# Recognition of an Arginine-Rich Protein Surface by an Antibody Fv

## The target and its site

The target is an RNA-binding protein from Gammaproteobacteria; the sequence shown may be one domain of it. The binder is an antibody Fv, with a heavy chain (HC) and a light chain (LC). Residues are numbered sequentially along each chain as shown, not by an antibody numbering scheme.

Every structure and every effect described here is computed; nothing has been measured at the bench.

Target sequence: MNVVIGNLPDDAKEEEIREILAEHGVPVTGIRLTNEGDATRQTAVVSLDTDHAGAEALAGMLHNRFWRGHRLRAQAMMMFTGEDKPGSD

Starting binder, HC and LC: VH: QVQLQQSGAELVKPGASVKLSCKASGYPFTLGSHQWVKQRPGQGLEWIGEIDPFLSEINYNQKFKGKATLTVDTSSSTAYMQLSSLTSEDSAVYYCANEIDARDYWGQGTTLTVSS VL: DVVMTQTPLSLPVSLGDQASISCRSSQSLLLSNGDNELHWYLQKPGQSPKLLIYKASNRFSGVPDRFSGSGSGTDFTLKISRVEAEDLGVYFCSQQYEDPFTFGGGTKLEIK

Computed backbone of the complex, before any changes:
Amino acid sequence: MNVVIGNLPDDAKEEEIREILAEHGVPVTGIRLTNEGDATRQTAVVSLDTDHAGAEALAGMLHNRFWRGHRLRAQAMMMFTGEDKPGSD
Amino acid sequence: QVQLQQSGAELVKPGASVKLSCKASGYPFTLGSHQWVKQRPGQGLEWIGEIDPFLSEINYNQKFKGKATLTVDTSSSTAYMQLSSLTSEDSAVYYCANEIDARDYWGQGTTLTVSS
Amino acid sequence: DVVMTQTPLSLPVSLGDQASISCRSSQSLLLSNGDNELHWYLQKPGQSPKLLIYKASNRFSGVPDRFSGSGSGTDFTLKISRVEAEDLGVYFCSQQYEDPFTFGGGTKLEIK
């Protein structure tokens, strides 16, 4: 399962994001940071070892939290591979 | 069970300061941001600001900068708001509030009366 | 600041009537994911505000289905299909799209 965290500061580091998530006890399996064009903002795609409900709970805890001058925009990632989600485990 | 228990009513003189408290129980204190809201009689609600003990962030409504100071004491699970240089415009009910995991929790409110 | 304008300010009803409350924002509250950061609260007499509807149209846990929210962008509506005595109080809309968070001026739902 994935959680997308938008509106991160452009200098946010993967380690900072891992630290936030580790303190919530969430089993993170990967983090990928992306910048969009000349954006002053980043997006983190966080891979989790959890189900849909766990991903939505994490997104709800992060969404609209104020961090380093930014309101975080968090949501659980939608799966488009059909009703069966192979590899979503 | 989540509960936000606020301190009792205050009657204070203009020019003084007061420190209001909001004790959280029934959830981990660092789970959510602790927000403060002002309500004057017959008026709407005004967001004062928030303090996040986990992310170590404080964010004020510009209108309340210099008036309100937000702090937390994690060891007692208590959020505080100090209001300084009190005037009659500060007479209101003050709420603490917390949004936790798509939940909504408000304290019972503290009435502050600023009177000569 | 985002200005939230509620109408009407007072809404007298008979029990069983439908009630409708409007909230208009001075700018769009629509996020790129399609959600609106517009929320509705009820403050019953002598109580703190309590969440009814979040993100424009979602009923909070335990809220009866006679409450419904609609709208997007700048225009939002809260409807109560059959008003009951427990629904009386002051309704507020709130935006959490942009700092500072702001509230509408309130709509008092009261018995005729």

The site combines helix residues (Ile20, Glu23, His24, Glu56, Gly60, Met61), strand residues (Asn64, Arg65, Phe66, Trp67, Arg71, Arg73, Gln75) and the loop residues His63 and Arg68. It therefore offers greasy and aromatic surface interspersed with positive charge.

In the starting model, three binder acids form salt bridges: HC Asp52 with target Arg65, and both HC Glu50 and LC Asp99 with target Arg71. HC Phe54 and Leu55 cover the helix around target Ile20, and Leu55 also reaches Trp67. LC Leu31, Asn33 and Glu37 meet target Arg73, Gln75 and His63. Backbone hydrogen bonds from HC Leu31 and from LC Gln96 and Tyr97 add to the contact. Each mutant below is compared with the incumbent, the best design so far.

## HC E57D

HC Glu57, in CDR-H2, packs against target Phe66 and Trp67 and hydrogen-bonds through its side chain to the backbone of Arg68. The replacement keeps the acid but shortens it by one carbon.

The mutant is expected to be a weaker binder, so the incumbent stays. Asp57 keeps the bond to the Arg68 backbone and adds one to that of Gly69, but it no longer packs on Trp67. Lost contact with that large aromatic ring is the likely reason.

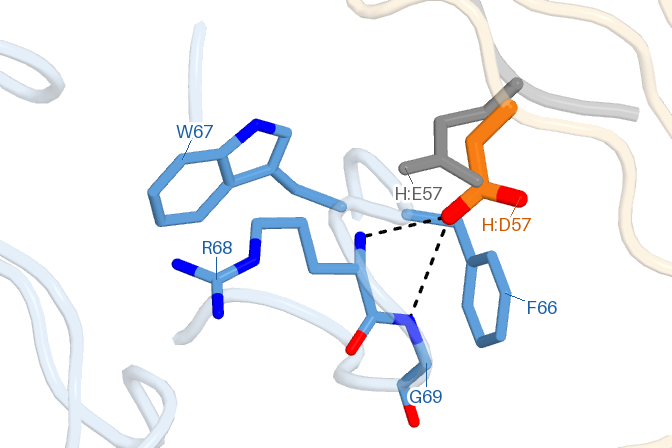
HC E57D with target Phe66, Trp67, Arg68 and Gly69; the old side chain is gray, the new one orange and the target's residues blue. Dashes in these pictures mark polar contacts in a single prediction; the text goes by what most predictions agree on, which may be fewer bonds.

## HC T30M

HC Thr30, in CDR-H1, sits at the margin of the interface, with only slight contact to target Arg65. Methionine is longer and more hydrophobic.

The replacement is predicted to be neutral and is not carried forward. Met30 makes no lasting contact with the target, which fits a position that contributes little.

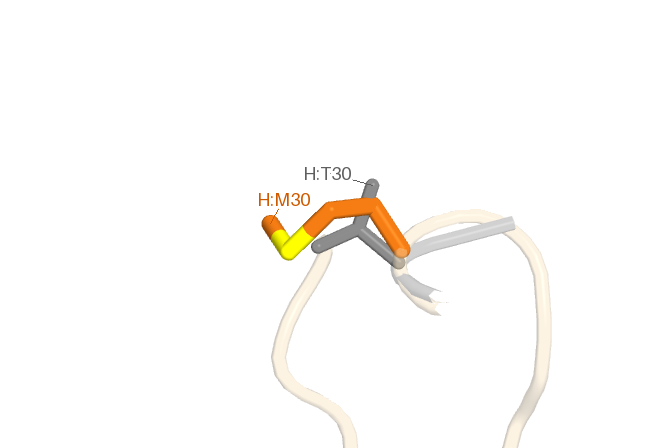
HC T30M, with the old binder laid onto the new pose; no target residue is close enough to be drawn.

## LC L31F

LC Leu31, in CDR-L1, rests against target Arg73. Phenylalanine keeps the position hydrophobic while adding an aromatic ring.

This mutant is computed to be about as favorable as the incumbent, which is retained. Phe31 packs on the same arginine, so one greasy side chain appears to substitute for another without gain.

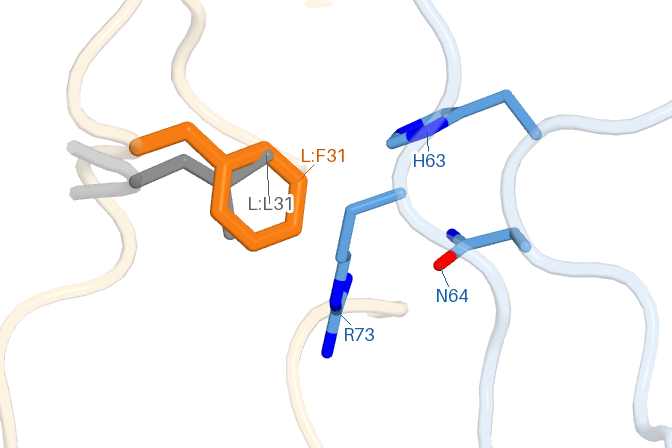
LC L31F with target His63, Asn64 and Arg73.

## LC L31E

The same LC Leu31, still packed on target Arg73, is now exchanged for glutamate, which brings a negative charge to a positive neighbor.

The replacement is predicted to be deleterious, and the incumbent stands. Yet Glu31 does form a salt bridge with Arg73 and still packs on it, so the contacts alone do not explain the loss. One possible inference is that the new ion pair fails to repay the cost of burying a charge where a hydrophobic side chain had been.

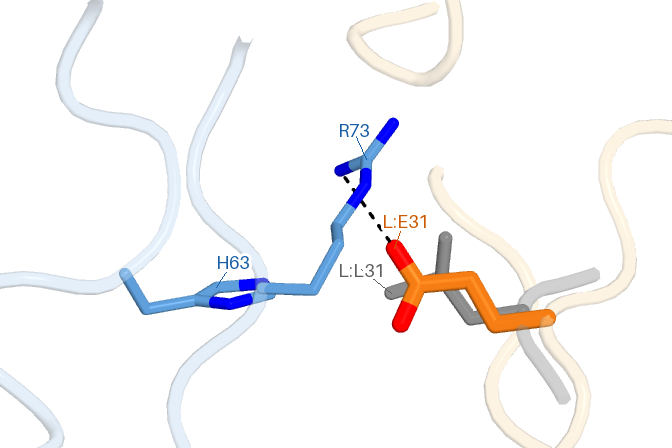
LC L31E with target His63 and Arg73.

## LC D99E

LC Asp99, in CDR-L3, forms a salt bridge with target Arg71. Glutamate has the same charge on a longer side chain.

The mutant is predicted to destabilize the complex and is set aside. The modelled pose shifts: Glu99 packs on target Phe66 and Gly69, with a backbone-to-backbone hydrogen bond to Gly69, and its salt bridge disappears. HC Glu50 also loses its salt bridge with Arg71, while HC Phe54 gives up Ile20 and Glu23 and gains Met61 and a backbone hydrogen bond to His24. The extra length probably does not fit the arrangement around Arg71.

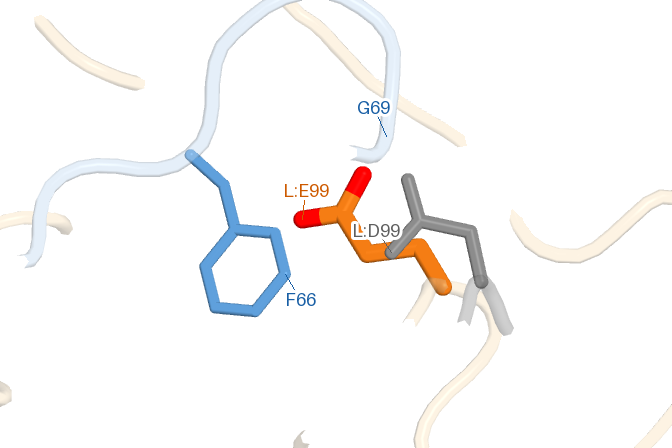
LC D99E with target Phe66 and Gly69, the old binder laid onto the new pose.

## HC F54L

HC Phe54, in CDR-H2, packs on target Ile20, Glu23 and His24. Leucine is smaller and lacks the ring.

The replacement is predicted to be beneficial, and the mutant becomes the incumbent. Leu54 keeps its contacts with Glu23 and His24, leaves Ile20 and reaches Arg65. A more compact side chain may settle more easily here, although the contact list shows an exchange rather than a clear gain.

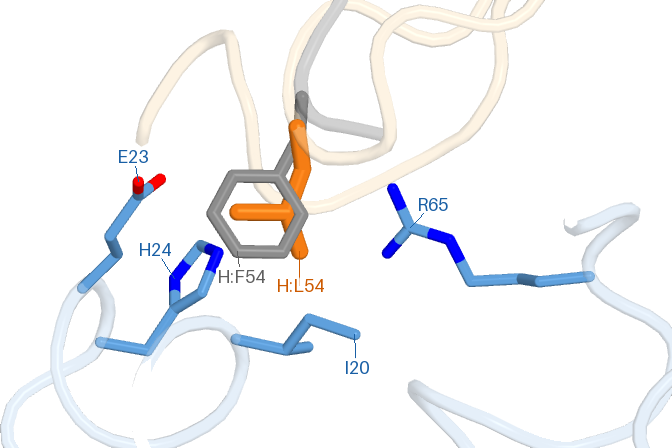
HC F54L with target Ile20, Glu23, His24 and Arg65.

## HC D52P

HC Asp52, in CDR-H2, packs on target Arg65 and forms a salt bridge with it. Proline is uncharged and conformationally rigid.

The mutant is expected to be a much weaker binder, so the F54L design remains the incumbent. The model does not place Pro52 reliably, so its contacts cannot be described. What is certain is that proline cannot pair with an arginine, and the lost charge is the likely reason.

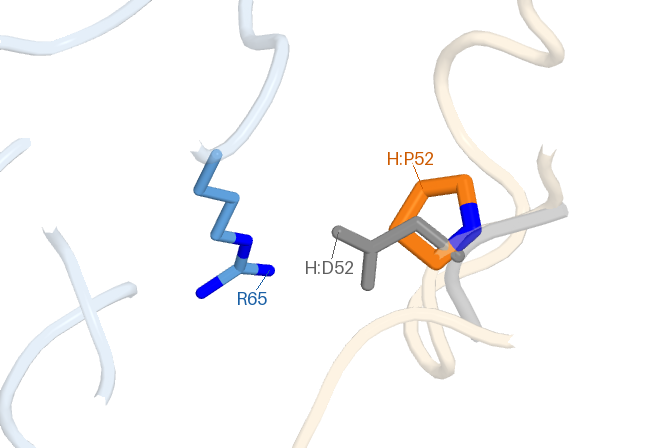
HC D52P with target Arg65.

## HC D101F

HC Asp101, in CDR-H3, makes only marginal contact with target Ala57. Phenylalanine replaces its charge with a large hydrophobic ring.

The replacement is predicted to stabilize the complex and is carried forward, giving an incumbent with both F54L and D101F. Phe101 packs on Ala57 and Met61, and this new hydrophobic contact with the helix plausibly accounts for the improvement.

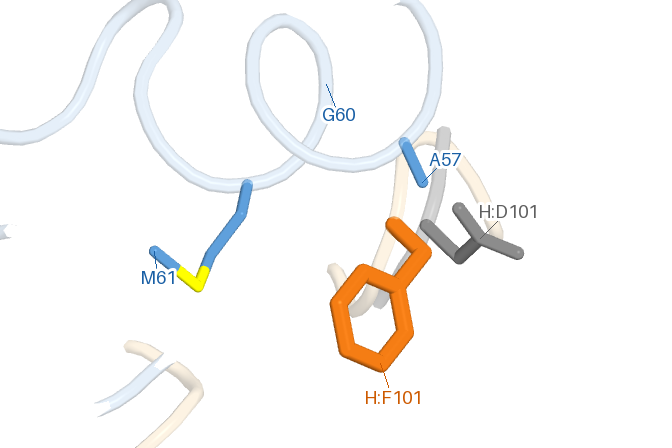
HC D101F with target Ala57, Gly60 and Met61.

## HC L55V

HC Leu55, in CDR-H2, packs on target Ile20 and Trp67. Valine is also hydrophobic, but shorter.

The mutant is computed to be highly unfavorable, and the incumbent is unchanged. Val55 still meets Trp67 but no longer touches Ile20. The shorter side chain probably leaves part of the hydrophobic surface uncovered.

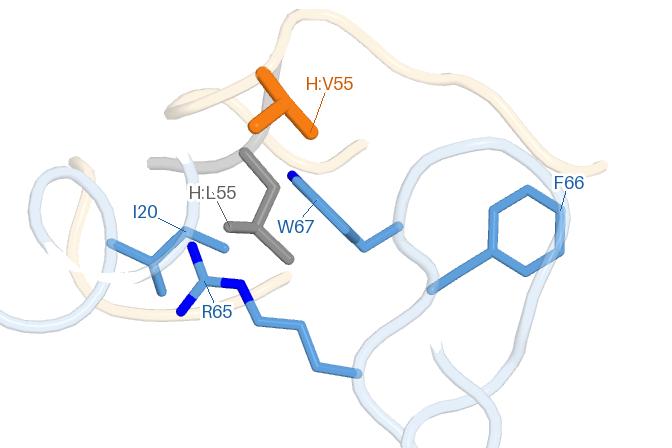
HC L55V with target Ile20, Arg65, Phe66 and Trp67.

## LC N33K

LC Asn33, in CDR-L1, hydrogen-bonds to target Gln75. Lysine is longer and positively charged.

The replacement is predicted to be strongly deleterious and is rejected. Lys33 packs on Gln75 without the hydrogen bond. A positive charge is also poorly suited to a site already rich in arginine, which is the more likely source of so large a loss.

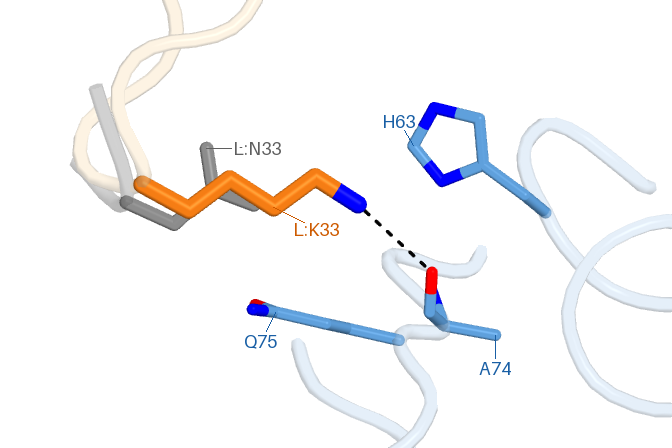
LC N33K with target His63, Ala74 and Gln75.

## HC L54F

This replacement restores the starting residue at HC 54, now alongside Phe101. In the incumbent, Leu54 packs on target Glu23 and Arg65.

The mutant is predicted to be neutral, and Leu54 is kept. Phe54 recovers its contacts with Ile20, Glu23 and His24. The two side chains seem to cover the helix about equally well in this background, so the earlier advantage of leucine should be read with caution.

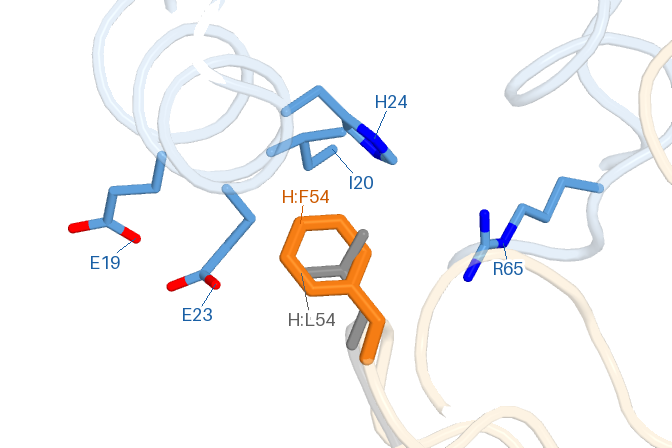
HC L54F with target Glu19, Ile20, Glu23, His24 and Arg65.

## HC G32Y

HC Gly32, in CDR-H1, has no side chain and only grazes target Arg65. Tyrosine adds a large, partly polar ring.

The mutant is expected to bind about as well as the incumbent, which stays in place. Tyr32 packs on target Met61, but HC Phe101 loses its own contact with that residue. One aromatic ring seems to take over from another, leaving no net gain.

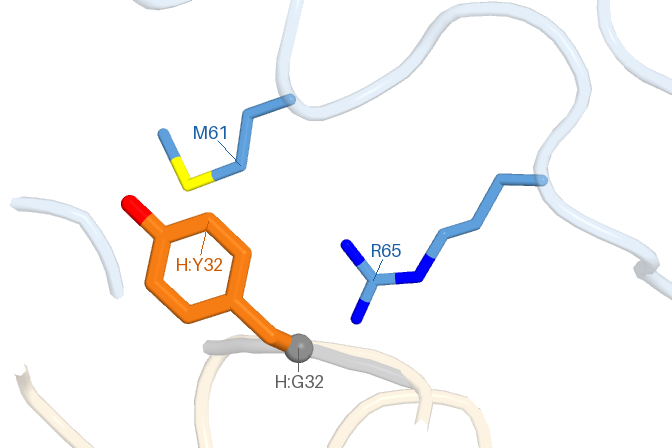
HC G32Y with target Met61 and Arg65.

## LC D99V

LC Asp99 again pairs with target Arg71 in a salt bridge. Valine removes the charge altogether.

The replacement is predicted to destabilize the complex severely, and Asp99 is retained. The position of Val99 is not modelled with confidence, so no new contact can be claimed. Valine cannot form a salt bridge, and an arginine left without this partner is the likely cause.

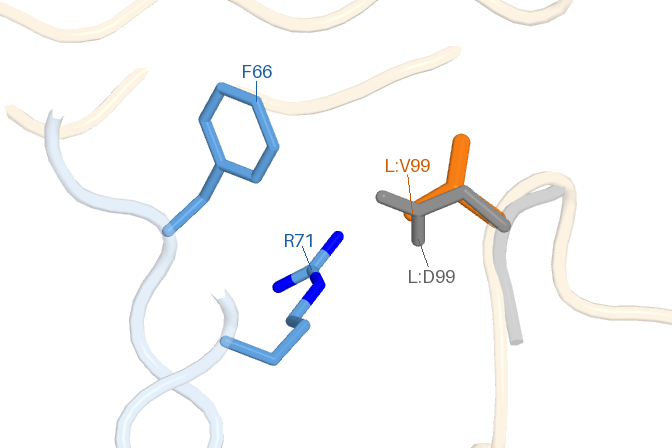
LC D99V with target Phe66 and Arg71, the mutant laid onto the earlier design's pose.

## LC N33F

LC Asn33, hydrogen-bonded to target Gln75, is now exchanged for phenylalanine, which is bulky, aromatic and uncharged.

The mutant is computed to be neither more nor less favorable, and the incumbent stays. Phe33 packs on target Val4 and Gln75 in place of the hydrogen bond. Hydrophobic contact may compensate for the lost polar one, so the bond itself does not look indispensable.

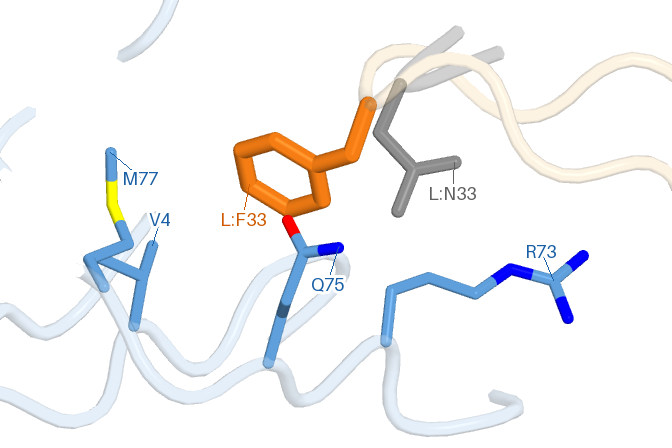
LC N33F with target Val4, Arg73, Gln75 and Met77.

## HC T30M in the current background

The threonine-to-methionine replacement at HC 30 returns, this time alongside Leu54 and Phe101. Thr30 still makes only slight contact with target Arg65.

The effect is again predicted to be neutral, and Thr30 remains. Met30 brushes Arg65 much as threonine does, consistent with a position at the edge of the interface.

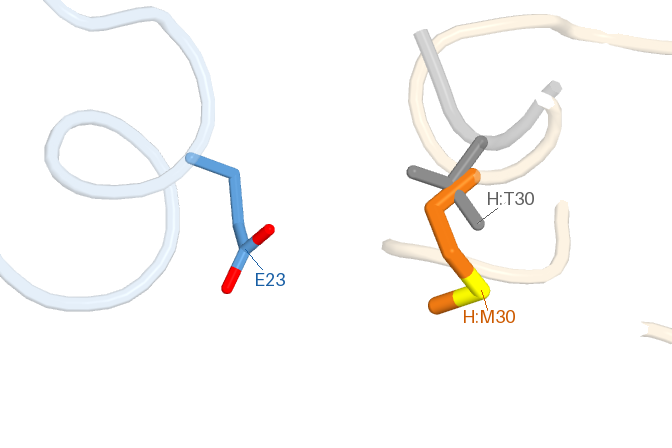
HC T30M in the background carrying Leu54 and Phe101, with target Glu23.

## HC E99F

HC Glu99, in CDR-H3, has no lasting contact with the target. Phenylalanine exchanges its negative charge for an aromatic ring.

The mutant is expected to be a stronger binder and becomes the incumbent, now with F54L, D101F and E99F. Phe99 does not make lasting contact with the target either, so the interface offers no explanation. Any effect would have to be indirect, and the model does not show what it is.

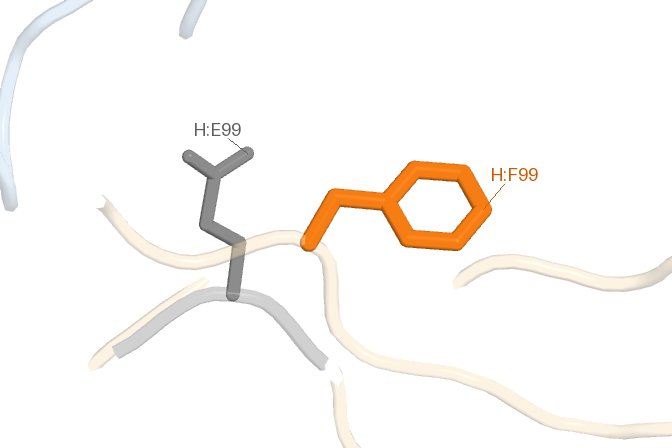
HC E99F; no target residue is close enough to be drawn.

## HC L55Y

HC Leu55 packs on target Ile20 and Trp67. Tyrosine is larger and brings a hydroxyl group.

The replacement is predicted to be strongly deleterious, and leucine is kept. This happens although Tyr55 packs on Ile20, Arg65 and Trp67 and hydrogen-bonds to His24, while LC Glu37 gains a hydrogen bond to Asn64. More contacts do not mean a better design here; the larger, more polar side chain may simply fit this hydrophobic spot poorly.

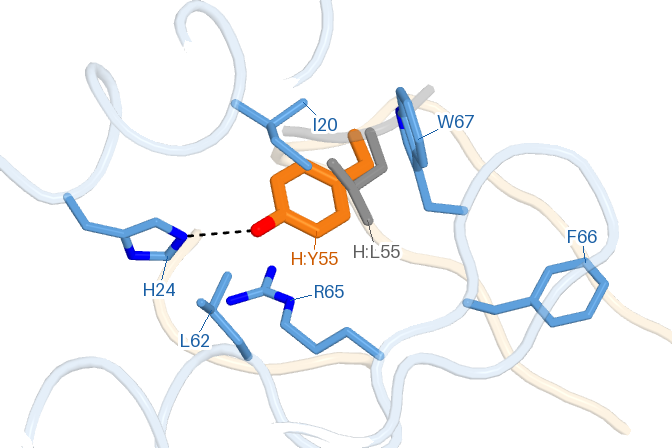
HC L55Y with target Ile20, His24, Leu62, Arg65, Phe66 and Trp67.

## LC E37H

LC Glu37, in CDR-L1, hydrogen-bonds to target His63. Histidine can still form hydrogen bonds but lacks the negative charge of glutamate.

The mutant is expected to be a much weaker binder, and the incumbent is retained. His37 keeps a hydrogen bond to His63 and packs on both His63 and Asn64, so the contacts do not account for the loss. The missing negative charge, on a site rich in arginine, is a plausible reason.

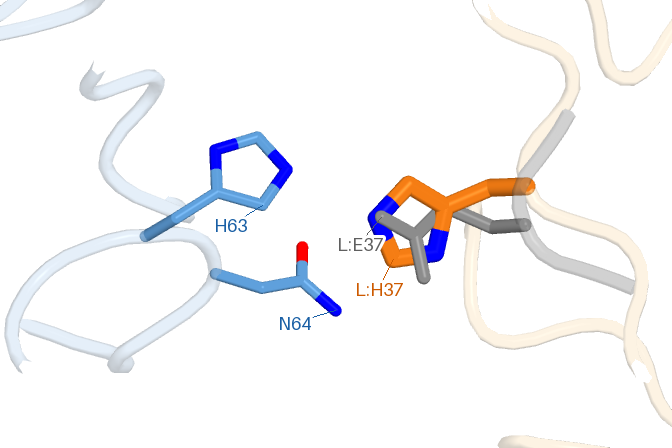
LC E37H with target His63 and Asn64.

## The best design

The best design carries three replacements, all in HC: F54L/D101F/E99F. Together they are predicted to make a much stronger binder than the starting design, although confidence in the modelled interface is only moderate. The salt bridges to target Arg65 and Arg71 remain, and Phe101 now packs on target Gly60.

Best binder, HC and LC: VH: QVQLQQSGAELVKPGASVKLSCKASGYPFTLGSHQWVKQRPGQGLEWIGEIDPLLSEINYNQKFKGKATLTVDTSSSTAYMQLSSLTSEDSAVYYCANFIFARDYWGQGTTLTVSS VL: DVVMTQTPLSLPVSLGDQASISCRSSQSLLLSNGDNELHWYLQKPGQSPKLLIYKASNRFSGVPDRFSGSGSGTDFTLKISRVEAEDLGVYFCSQQYEDPFTFGGGTKLEIK

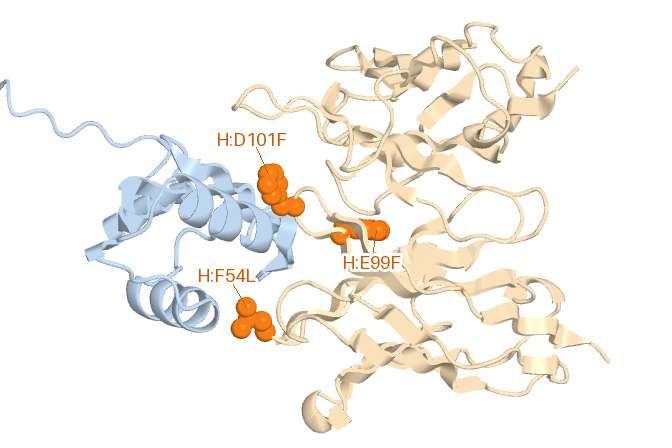
The whole complex, with the target pale blue, the binder pale orange and the side chains that differ from the start shown as orange spheres.

## What this target wants from a binder

The predictions favor acids opposite the target's arginines, at the right length. LC 99 is the clearest case: aspartate pairs with Arg71, glutamate is worse and valine far worse. HC 52 also appears to need its aspartate for Arg65, though proline is the only alternative tried and its rigidity could contribute. HC Glu57 is better than the shorter aspartate, and LC Glu37 far better than histidine.

Acids are not welcome everywhere, however. LC 31 accepts leucine or phenylalanine against Arg73 but not glutamate, even though glutamate forms a salt bridge. Nearby, LC 33 tolerates asparagine or phenylalanine, while lysine is strongly disfavored; added positive charge is best avoided there.

The hydrophobic contacts call for specific sizes. HC 55 favors leucine over both the shorter valine and the larger tyrosine. HC 54 accepts leucine or phenylalanine, with leucine's advantage seen in only one of two backgrounds. At HC 101, phenylalanine is favored over aspartate and gives CDR-H3 a foothold on the helix near Ala57, Gly60 and Met61. Tyrosine at HC 32 competes for the same patch without adding benefit.

HC 30 is a poor place to seek gains by adding methionine. Phenylalanine at HC 99 is favored for reasons the contacts do not reveal, so it is a useful observation but not yet a rule. Several contacting residues, including HC Glu50 and LC Phe101, were never varied, and their importance remains an inference from the model. The broader lesson is to keep well-placed acids and closely fitting hydrophobic side chains, and not to judge a replacement by its number of contacts alone.